# Editing a minibinder against a Sphingomonas thermonuclease family protein

Target, a thermonuclease family protein from Sphingomonas (possibly one domain of it): MLLGTVLHARCPAGEPIYGCRAVDGDTLRCGQERVRLLGIDAPEMPGHCRRGRRCVQGDPFISKARLEASLDRQMSIVRVGQDRYGRTLATVVGRHGDLSCWQLVGGVATYRPSWDNGSRVARVCKNLR

Starting binder, 80 residues: MDKVDMVRDFGRRHGLNRRDVERHARRIEREARRTGASLTRVKFSDKTLEDLAMSLLRQMREAGNDDFDALFALLRRLFA

Here is the predicted structure of the unmutated complex.
Amino acid sequence: MLLGTVLHARCPAGEPIYGCRAVDGDTLRCGQERVRLLGIDAPEMPGHCRRGRRCVQGDPFISKARLEASLDRQMSIVRVGQDRYGRTLATVVGRHGDLSCWQLVGGVATYRPSWDNGSRVARVCKNLR
Amino acid sequence: MDKVDMVRDFGRRHGLNRRDVERHARRIEREARRTGASLTRVKFSDKTLEDLAMSLLRQMREAGNDDFDALFALLRRLFA
Repeated sequence: MLLGTVLHARCPAGEPIYGCRAVDGDTLRCGQERVRLLGIDAPEMPGHCRRGRRCVQGDPFISKARLEASLDRQMSIVRVGQDRYGRTLATVVGRHGDLSCWQLVGGVATYRPSWDNGSRVARVCKNLR
Repeated sequence: MDKVDMVRDFGRRHGLNRRDVERHARRIEREARRTGASLTRVKFSDKTLEDLAMSLLRQMREAGNDDFDALFALLRRLFA
């Protein structure tokens, strides 16, 4: 913890990241790094559907394809932490803007405010839901 | 309109590579024959669904076409 402000960074503009592919509708793999997009919950891939959730065949692949459509060779990432599985928790800006917002606008993911790390997605994605 | 017609029509309207579109059409025909389903009602394995989605997306990008809403509408019809 910085004691006050010696190394205080403003909200970072983002760092470059390369070579990303969609794993599913809310997760990227970029080389060795797995990136979990903040604030959204996409349909689970087959075999990972939890009890109590609606699982429509095909929806995970449509969500994944939409995420892949937003990717560029070089994108901008703001890393905010890691989860218990070692995935980087982050926002990413791609071809069509913030990737979480892209998935929400497309109706292929659900907004989860408690997963948004202080409303990072909400600030850039108007009319969430 | 059957699922082969859907893919062919989509490919024509969006400028997709005809050889690639015909490859998908033949895959749909083979699956219908394998399962005894009509071309309107044929269903696909998860692997085929993923491959169709990702291959059609790649073809859209190669054609310089970014009408992704049309692509996703097609995929929902194919996957129905």

The binder's third and fourth helices lay against a helical stretch of the target, where Phe61, Ile62, Ala65 and Ala69 offered a nonpolar surface beside charged Lys64, Arg66 and Glu68. An adjoining target loop carried Gln57 and Asp59.

All structures and binding effects described here were computed, not measured. Each mutant was compared with its parent, the best design up to that point.

## 1. p.Asp69Asn and p.Phe79Met

In the binder's fourth helix, Asp69 formed a salt bridge with target Arg66, and Phe79 rested against target Gly58 and Ile62. The mutant was predicted to bind far worse and could not be placed reliably. Losing the charge, the ring or both may have been responsible.

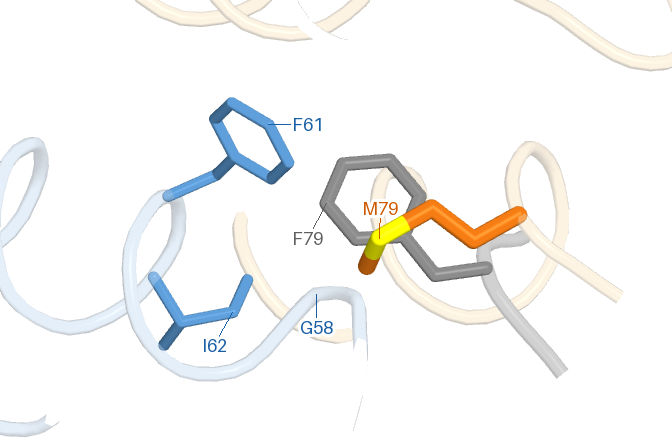
The p.Phe79Met edit beside target Gly58, Phe61 and Ile62, with the old side chain gray, the new one orange and target residues blue. Here and below, any dashes link polar atoms that lie close in one sampled model; the description keeps to bonds found in a majority of the models.

## 2. p.Leu57Phe and p.Phe68Leu

Binder Leu57, in the third helix, covered target Ala65, Glu68 and Ala69; binder Phe68, in the fourth, also met that last alanine. The predicted loss was large, with no dependable bound structure. A ring at position 57 may have crowded the target helix, though neither edit was tested alone.

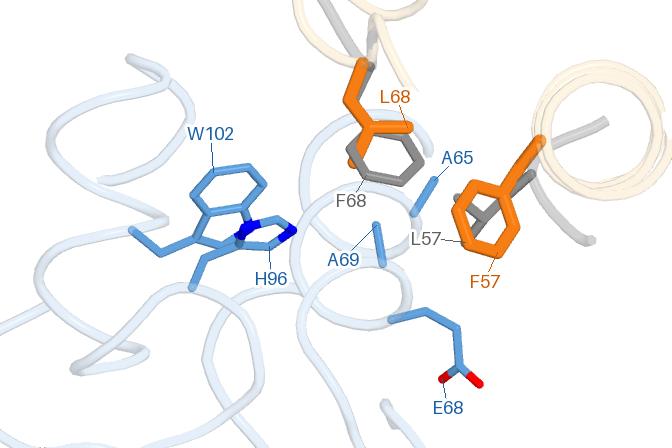
Edits p.Leu57Phe and p.Phe68Leu near target Ala65, Glu68, Ala69 and Trp102.

## 3. p.Ala53Tyr and p.Leu75Phe

Binder Ala53 sat against target Phe61, and binder Leu75 against target Ile62. This mutant was expected to be a much weaker binder. Its placement was uncertain, perhaps because the added rings needed more room than the interface allowed.

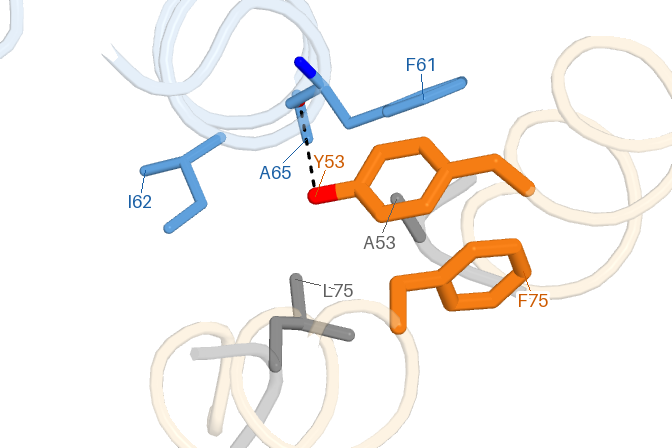
Edits p.Ala53Tyr and p.Leu75Phe near target Phe61, Ile62 and Ala65.

## 4. p.Arg76Gln and p.Phe79Pro

Near the binder's C-terminus, Arg76 and Phe79 both touched target Ile62. By the model, the mutant was far less likely to bind, and no clear arrangement emerged. The smaller side chains may have uncovered Ile62, and proline, lacking a backbone amide hydrogen, may have frayed the helix end.

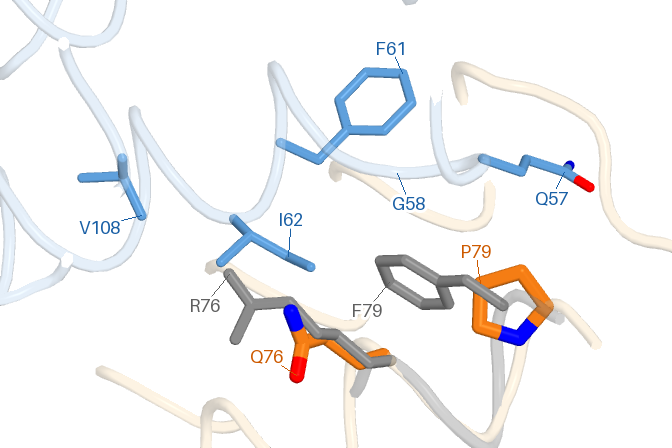
Edits p.Arg76Gln and p.Phe79Pro near target Gly58, Ile62 and Val108.

## 5. p.Asp46Lys

Asp46, in the binder's third helix, lay against target Pro46 and Phe61 and hydrogen-bonded to target Gln57. Reversing its charge was expected to reduce affinity sharply. The complex was too uncertain to interpret, but the position seemed to prefer a short or acidic side chain.

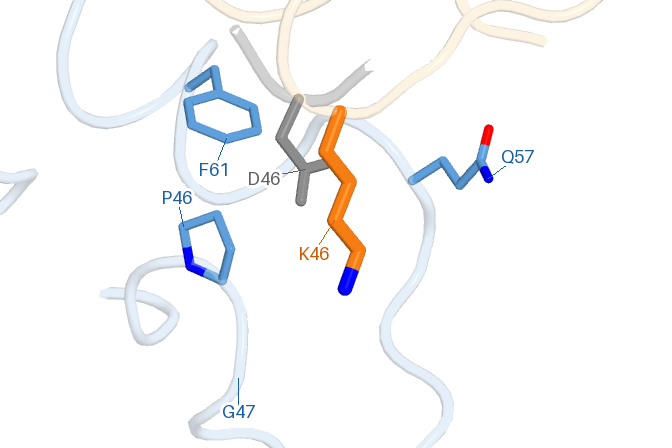
Edit p.Asp46Lys beside target Pro46, Gln57 and Phe61.

## 6. p.Leu49Tyr and p.Leu75Val

Binder Leu49 contacted target Gln57 and Phe61, while binder Leu75 met target Ile62. Replacing both brought a large predicted loss and left the binding geometry unresolved. Tyrosine may have been too bulky, or valine too short.

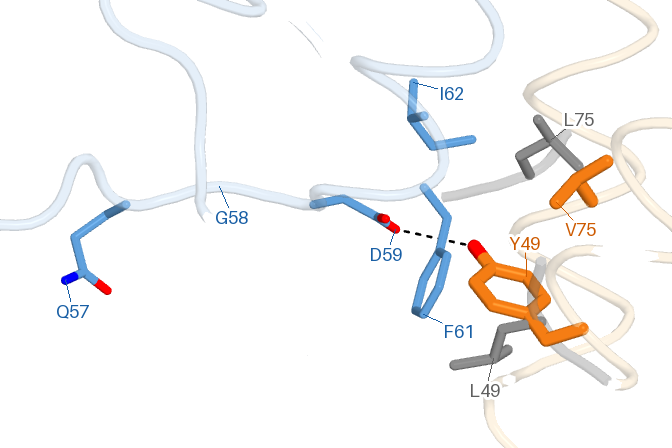
Edits p.Leu49Tyr and p.Leu75Val near target Gln57, Phe61 and Ile62.

## 7. p.Glu50His

Glu50, in the binder's third helix, touched target Phe61 and formed a salt bridge with target Lys64. The mutant was predicted to bind about as well, so the starting design remained the parent. His50 packed against both residues and hydrogen-bonded to Lys64, while binder Arg76 left target Ile62. The gains and losses apparently balanced.

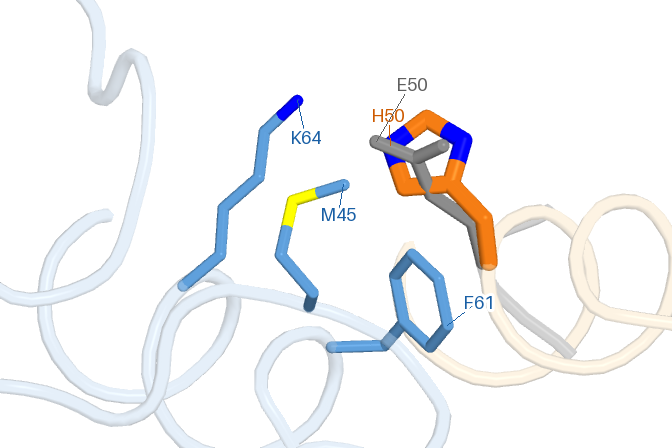
Edit p.Glu50His beside target Met45, Phe61 and Lys64.

## 8. p.Leu49Lys

Leu49, in the binder's third helix, leaned on target Gln57 and Phe61. With lysine there, the mutant was expected to be a stronger binder and became the parent.

Lys49 still touched Phe61 and added a salt bridge to target Asp59. Its hydrocarbon stem and charged tip probably suited this boundary between a ring and an acid. Elsewhere, binder Arg76 gained a hydrogen bond to the backbone of target Gly106, and binder Met54 lost contact with target Lys64.

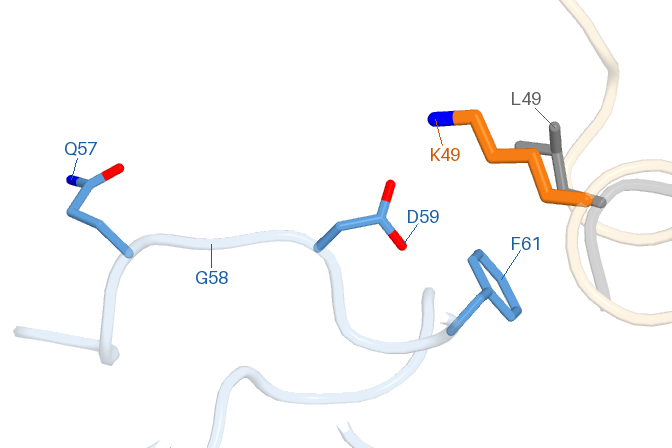
Edit p.Leu49Lys beside target Gln57, Asp59 and Phe61.

## 9. p.Arg61Gln

Arg61, in the binder's third helix, hydrogen-bonded to the backbone of target Glu68 and Ala69 but lay near positively charged target Arg95. Predicted binding was essentially unchanged, and the edit was not kept. Gln61 only grazed Glu68 and Ala69, so relief from repulsion may have offset the lost bonds.

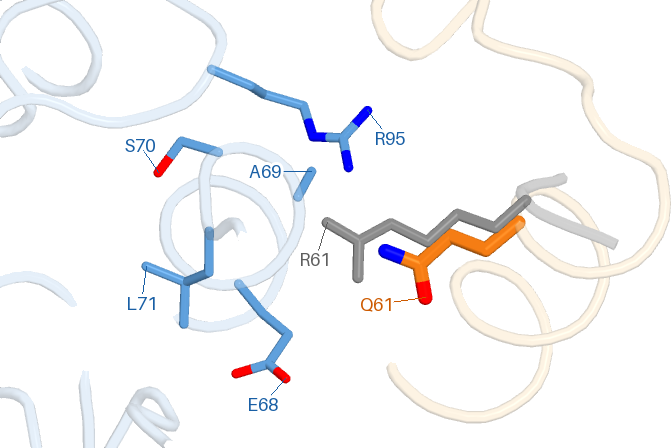
Edit p.Arg61Gln beside target Glu68, Ala69 and Arg95.

## 10. p.Lys49Val and p.Arg76Trp

Binder Lys49 paired with target Asp59, and binder Arg76 reached target Ile62 and Gly106. The mutant was predicted to bind much worse. Val49 touched target Gln57 and Phe61, Trp76 touched target Ile62 and Val108, and the backbone of binder Phe44 bonded to Gln57. These contacts probably could not replace the salt bridge and the Gly106 hydrogen bond.

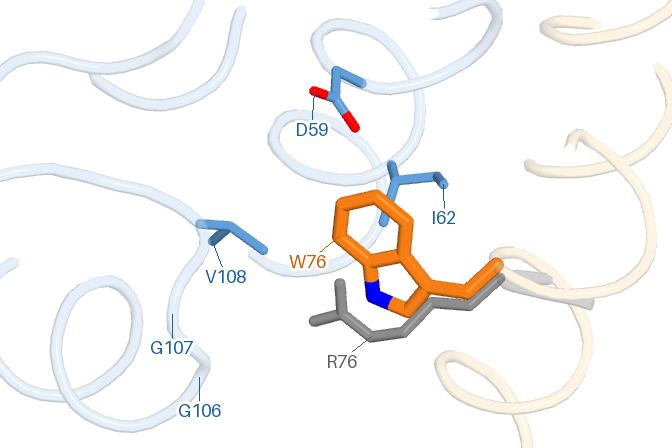
Edit p.Arg76Trp beside target Ile62, Gly106 and Val108.

## 11. p.Phe72Asp

Phe72, in the binder's fourth helix, lay across target Ala65 and Arg66. The edit was expected to reduce affinity, even though Asp72 formed a salt bridge with Arg66 and binder Phe68 reached target Trp102. The ion pair was presumably worth less than the ring's nonpolar cover.

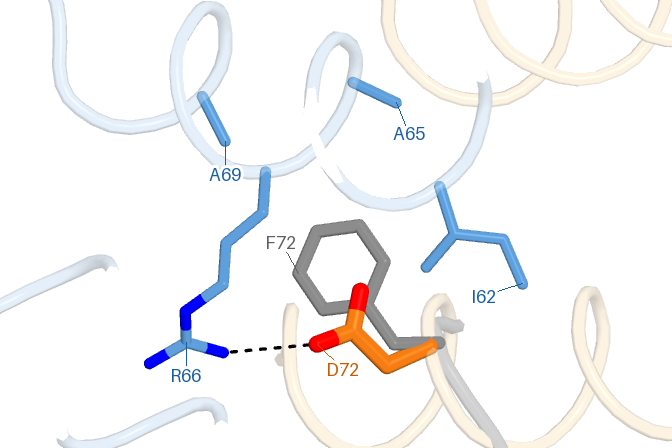
Edit p.Phe72Asp beside target Ala65, Arg66 and Ala69.

## 12. p.Lys49Arg and p.Arg61Ala

Binder Lys49 engaged target Asp59 and Phe61, and binder Arg61 bonded to the target backbone at Glu68 and Ala69. The model made this mutant less likely to bind. Arg49 preserved lysine's contacts, Ala61 had no lasting partner, and binder Phe68 met target His96. Arginine may have fitted less well, or alanine given up too much contact; the two effects could not be separated.

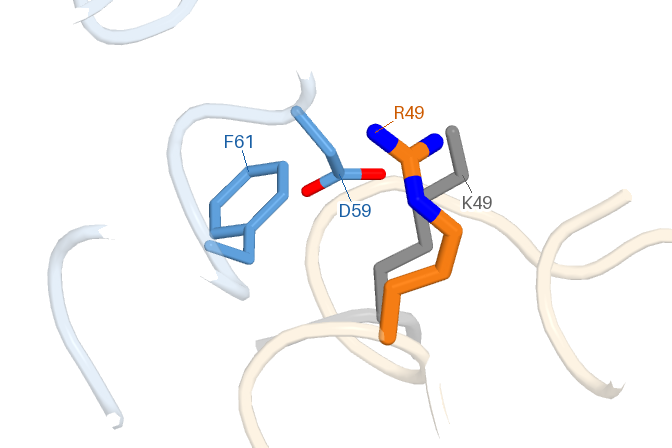
Edit p.Lys49Arg beside target Asp59 and Phe61.

## 13. p.Leu75Asp and p.Phe79Tyr

Binder Leu75 and Phe79 both pressed against target Ile62. The mutant was expected to be a far weaker binder and had no trustworthy placement. Burying a carboxylate against isoleucine was a plausible cost, although tyrosine's hydroxyl could also have contributed.

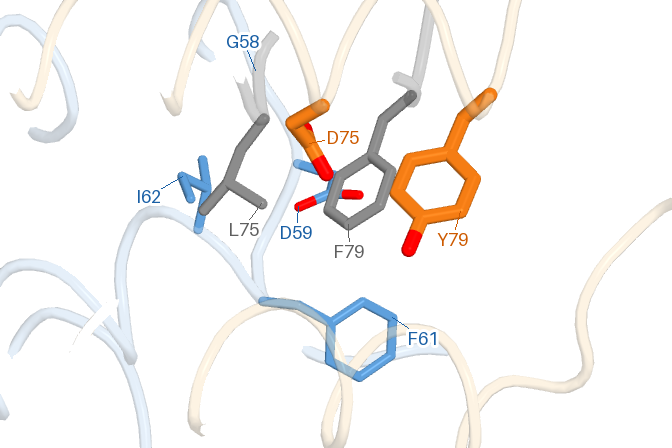
Edits p.Leu75Asp and p.Phe79Tyr near target Asp59, Phe61 and Ile62.

## 14. p.Leu75Val

This edit shortened binder Leu75, a fourth-helix neighbor of target Ile62. The predicted loss was large. Val75 still touched Ile62, so the contacts did not explain it; valine's shorter reach or lower helix propensity might have mattered.

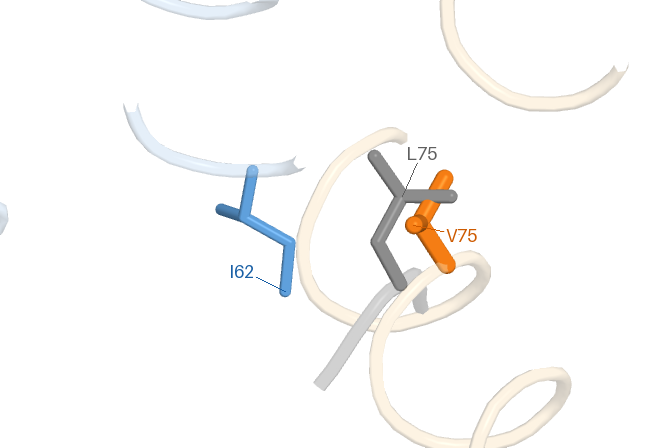
Edit p.Leu75Val beside target Ile62.

## 15. p.Ala53Leu

Ala53, in the parent's third helix, only brushed target Phe61 and Ala65. Leucine made the design far less likely to bind, by the model, and no reliable complex emerged. As with the tyrosine in mutant 3, there may have been no space for a larger side chain.

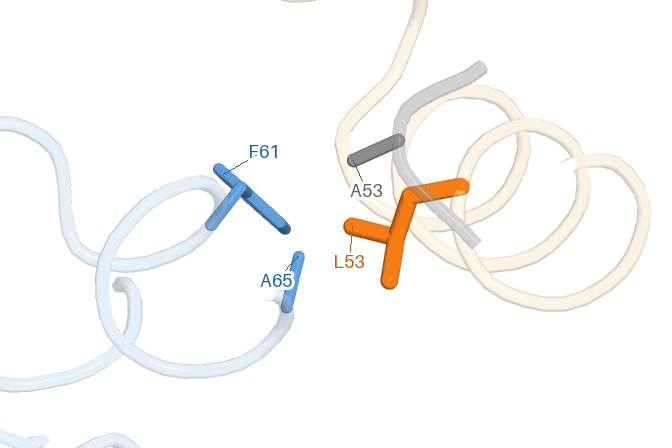
Edit p.Ala53Leu beside target Phe61 and Ala65.

## 16. p.Arg61Gln and p.Phe68Pro

Binder Arg61 bonded to the backbone of target Glu68 and Ala69, and binder Phe68 touched Ala69. The mutant was predicted to bind better and became the parent.

Gln61 made only glancing contact, Pro68 packed against target Trp102, and binder Arg76 slipped off target Ile62. Because p.Arg61Gln alone had been neutral in the same parent, the gain probably depended on proline. Its compact, rigid ring can sit well against tryptophan and is often tolerated near the start of a helix.

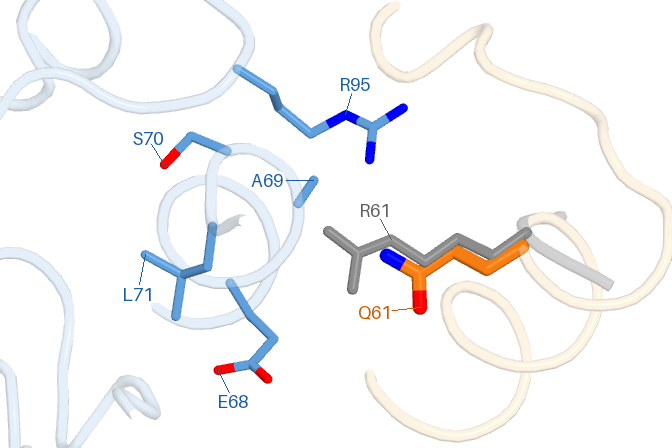
Edit p.Arg61Gln beside target Glu68, Ala69 and Arg95.

## 17. p.Glu50His and p.Met60Phe

In the binder's third helix, Glu50 met target Phe61 and Lys64, whereas Met60 had no consistent target partner. Together the edits were expected to enhance affinity, and both were kept.

His50 again packed against both residues and hydrogen-bonded to Lys64. Binder Met54 and Leu57 gained contacts with target Lys64 and Ala65, respectively. Phe60 made no lasting target contact, and His50 had been neutral in an earlier parent, so the cause was unclear; the helix may have settled differently.

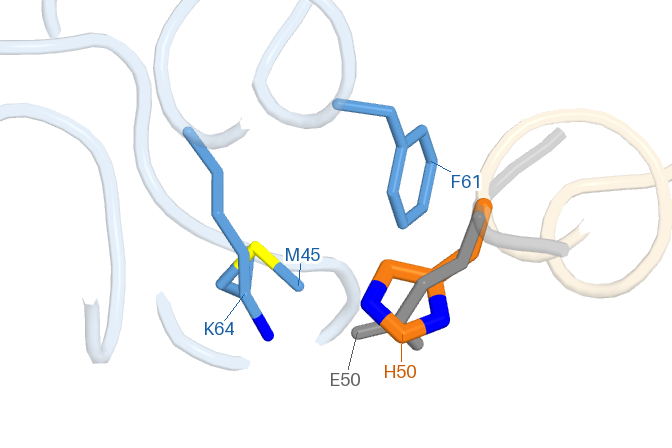
Edit p.Glu50His beside target Met45, Phe61 and Lys64.

## The resulting design

Mutant 17 was the best overall and was predicted to bind far better than the starting design. It carried p.Leu49Lys, p.Glu50His, p.Met60Phe, p.Arg61Gln and p.Phe68Pro.

Final binder: MDKVDMVRDFGRRHGLNRRDVERHARRIEREARRTGASLTRVKFSDKTKHDLAMSLLRQFQEAGNDDPDALFALLRRLFA

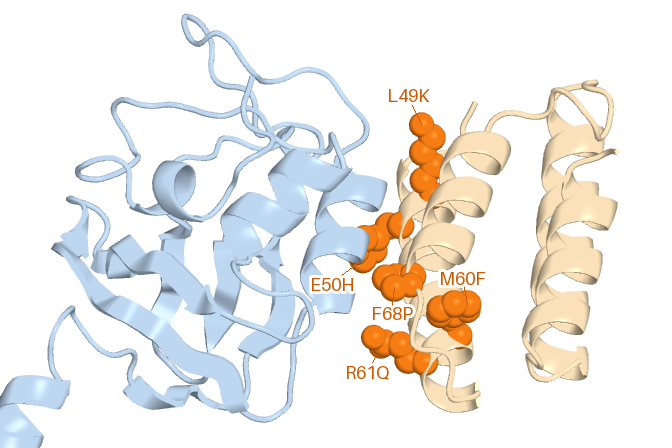
The final complex, with the target pale blue, the binder pale orange and side chains that differ from the start as orange spheres.

## What this target wants from a binder

Around target Phe61, the predictions favored binder Asp46, a small Ala53, and Lys49 reaching target Asp59. Either histidine or glutamate at binder position 50 could engage target Lys64, while nonpolar binder Met54 and Leu57 covered target Ala65 and Glu68.

On the binder's fourth helix, they favored Pro68 against target Trp102, acidic Asp69 and aromatic Phe72 at target Arg66, and Leu75 and Phe79 on target Ile62, with binder Arg76 bonding to the backbone of target Gly106. Support for binder positions 57, 69, 76 and 79 came only from paired edits, and position 54 was never varied.

The predictions disfavored bulk at binder position 53, lysine at 46, valine at 75, and trading the ring at 72 for an acid, even one that formed a salt bridge.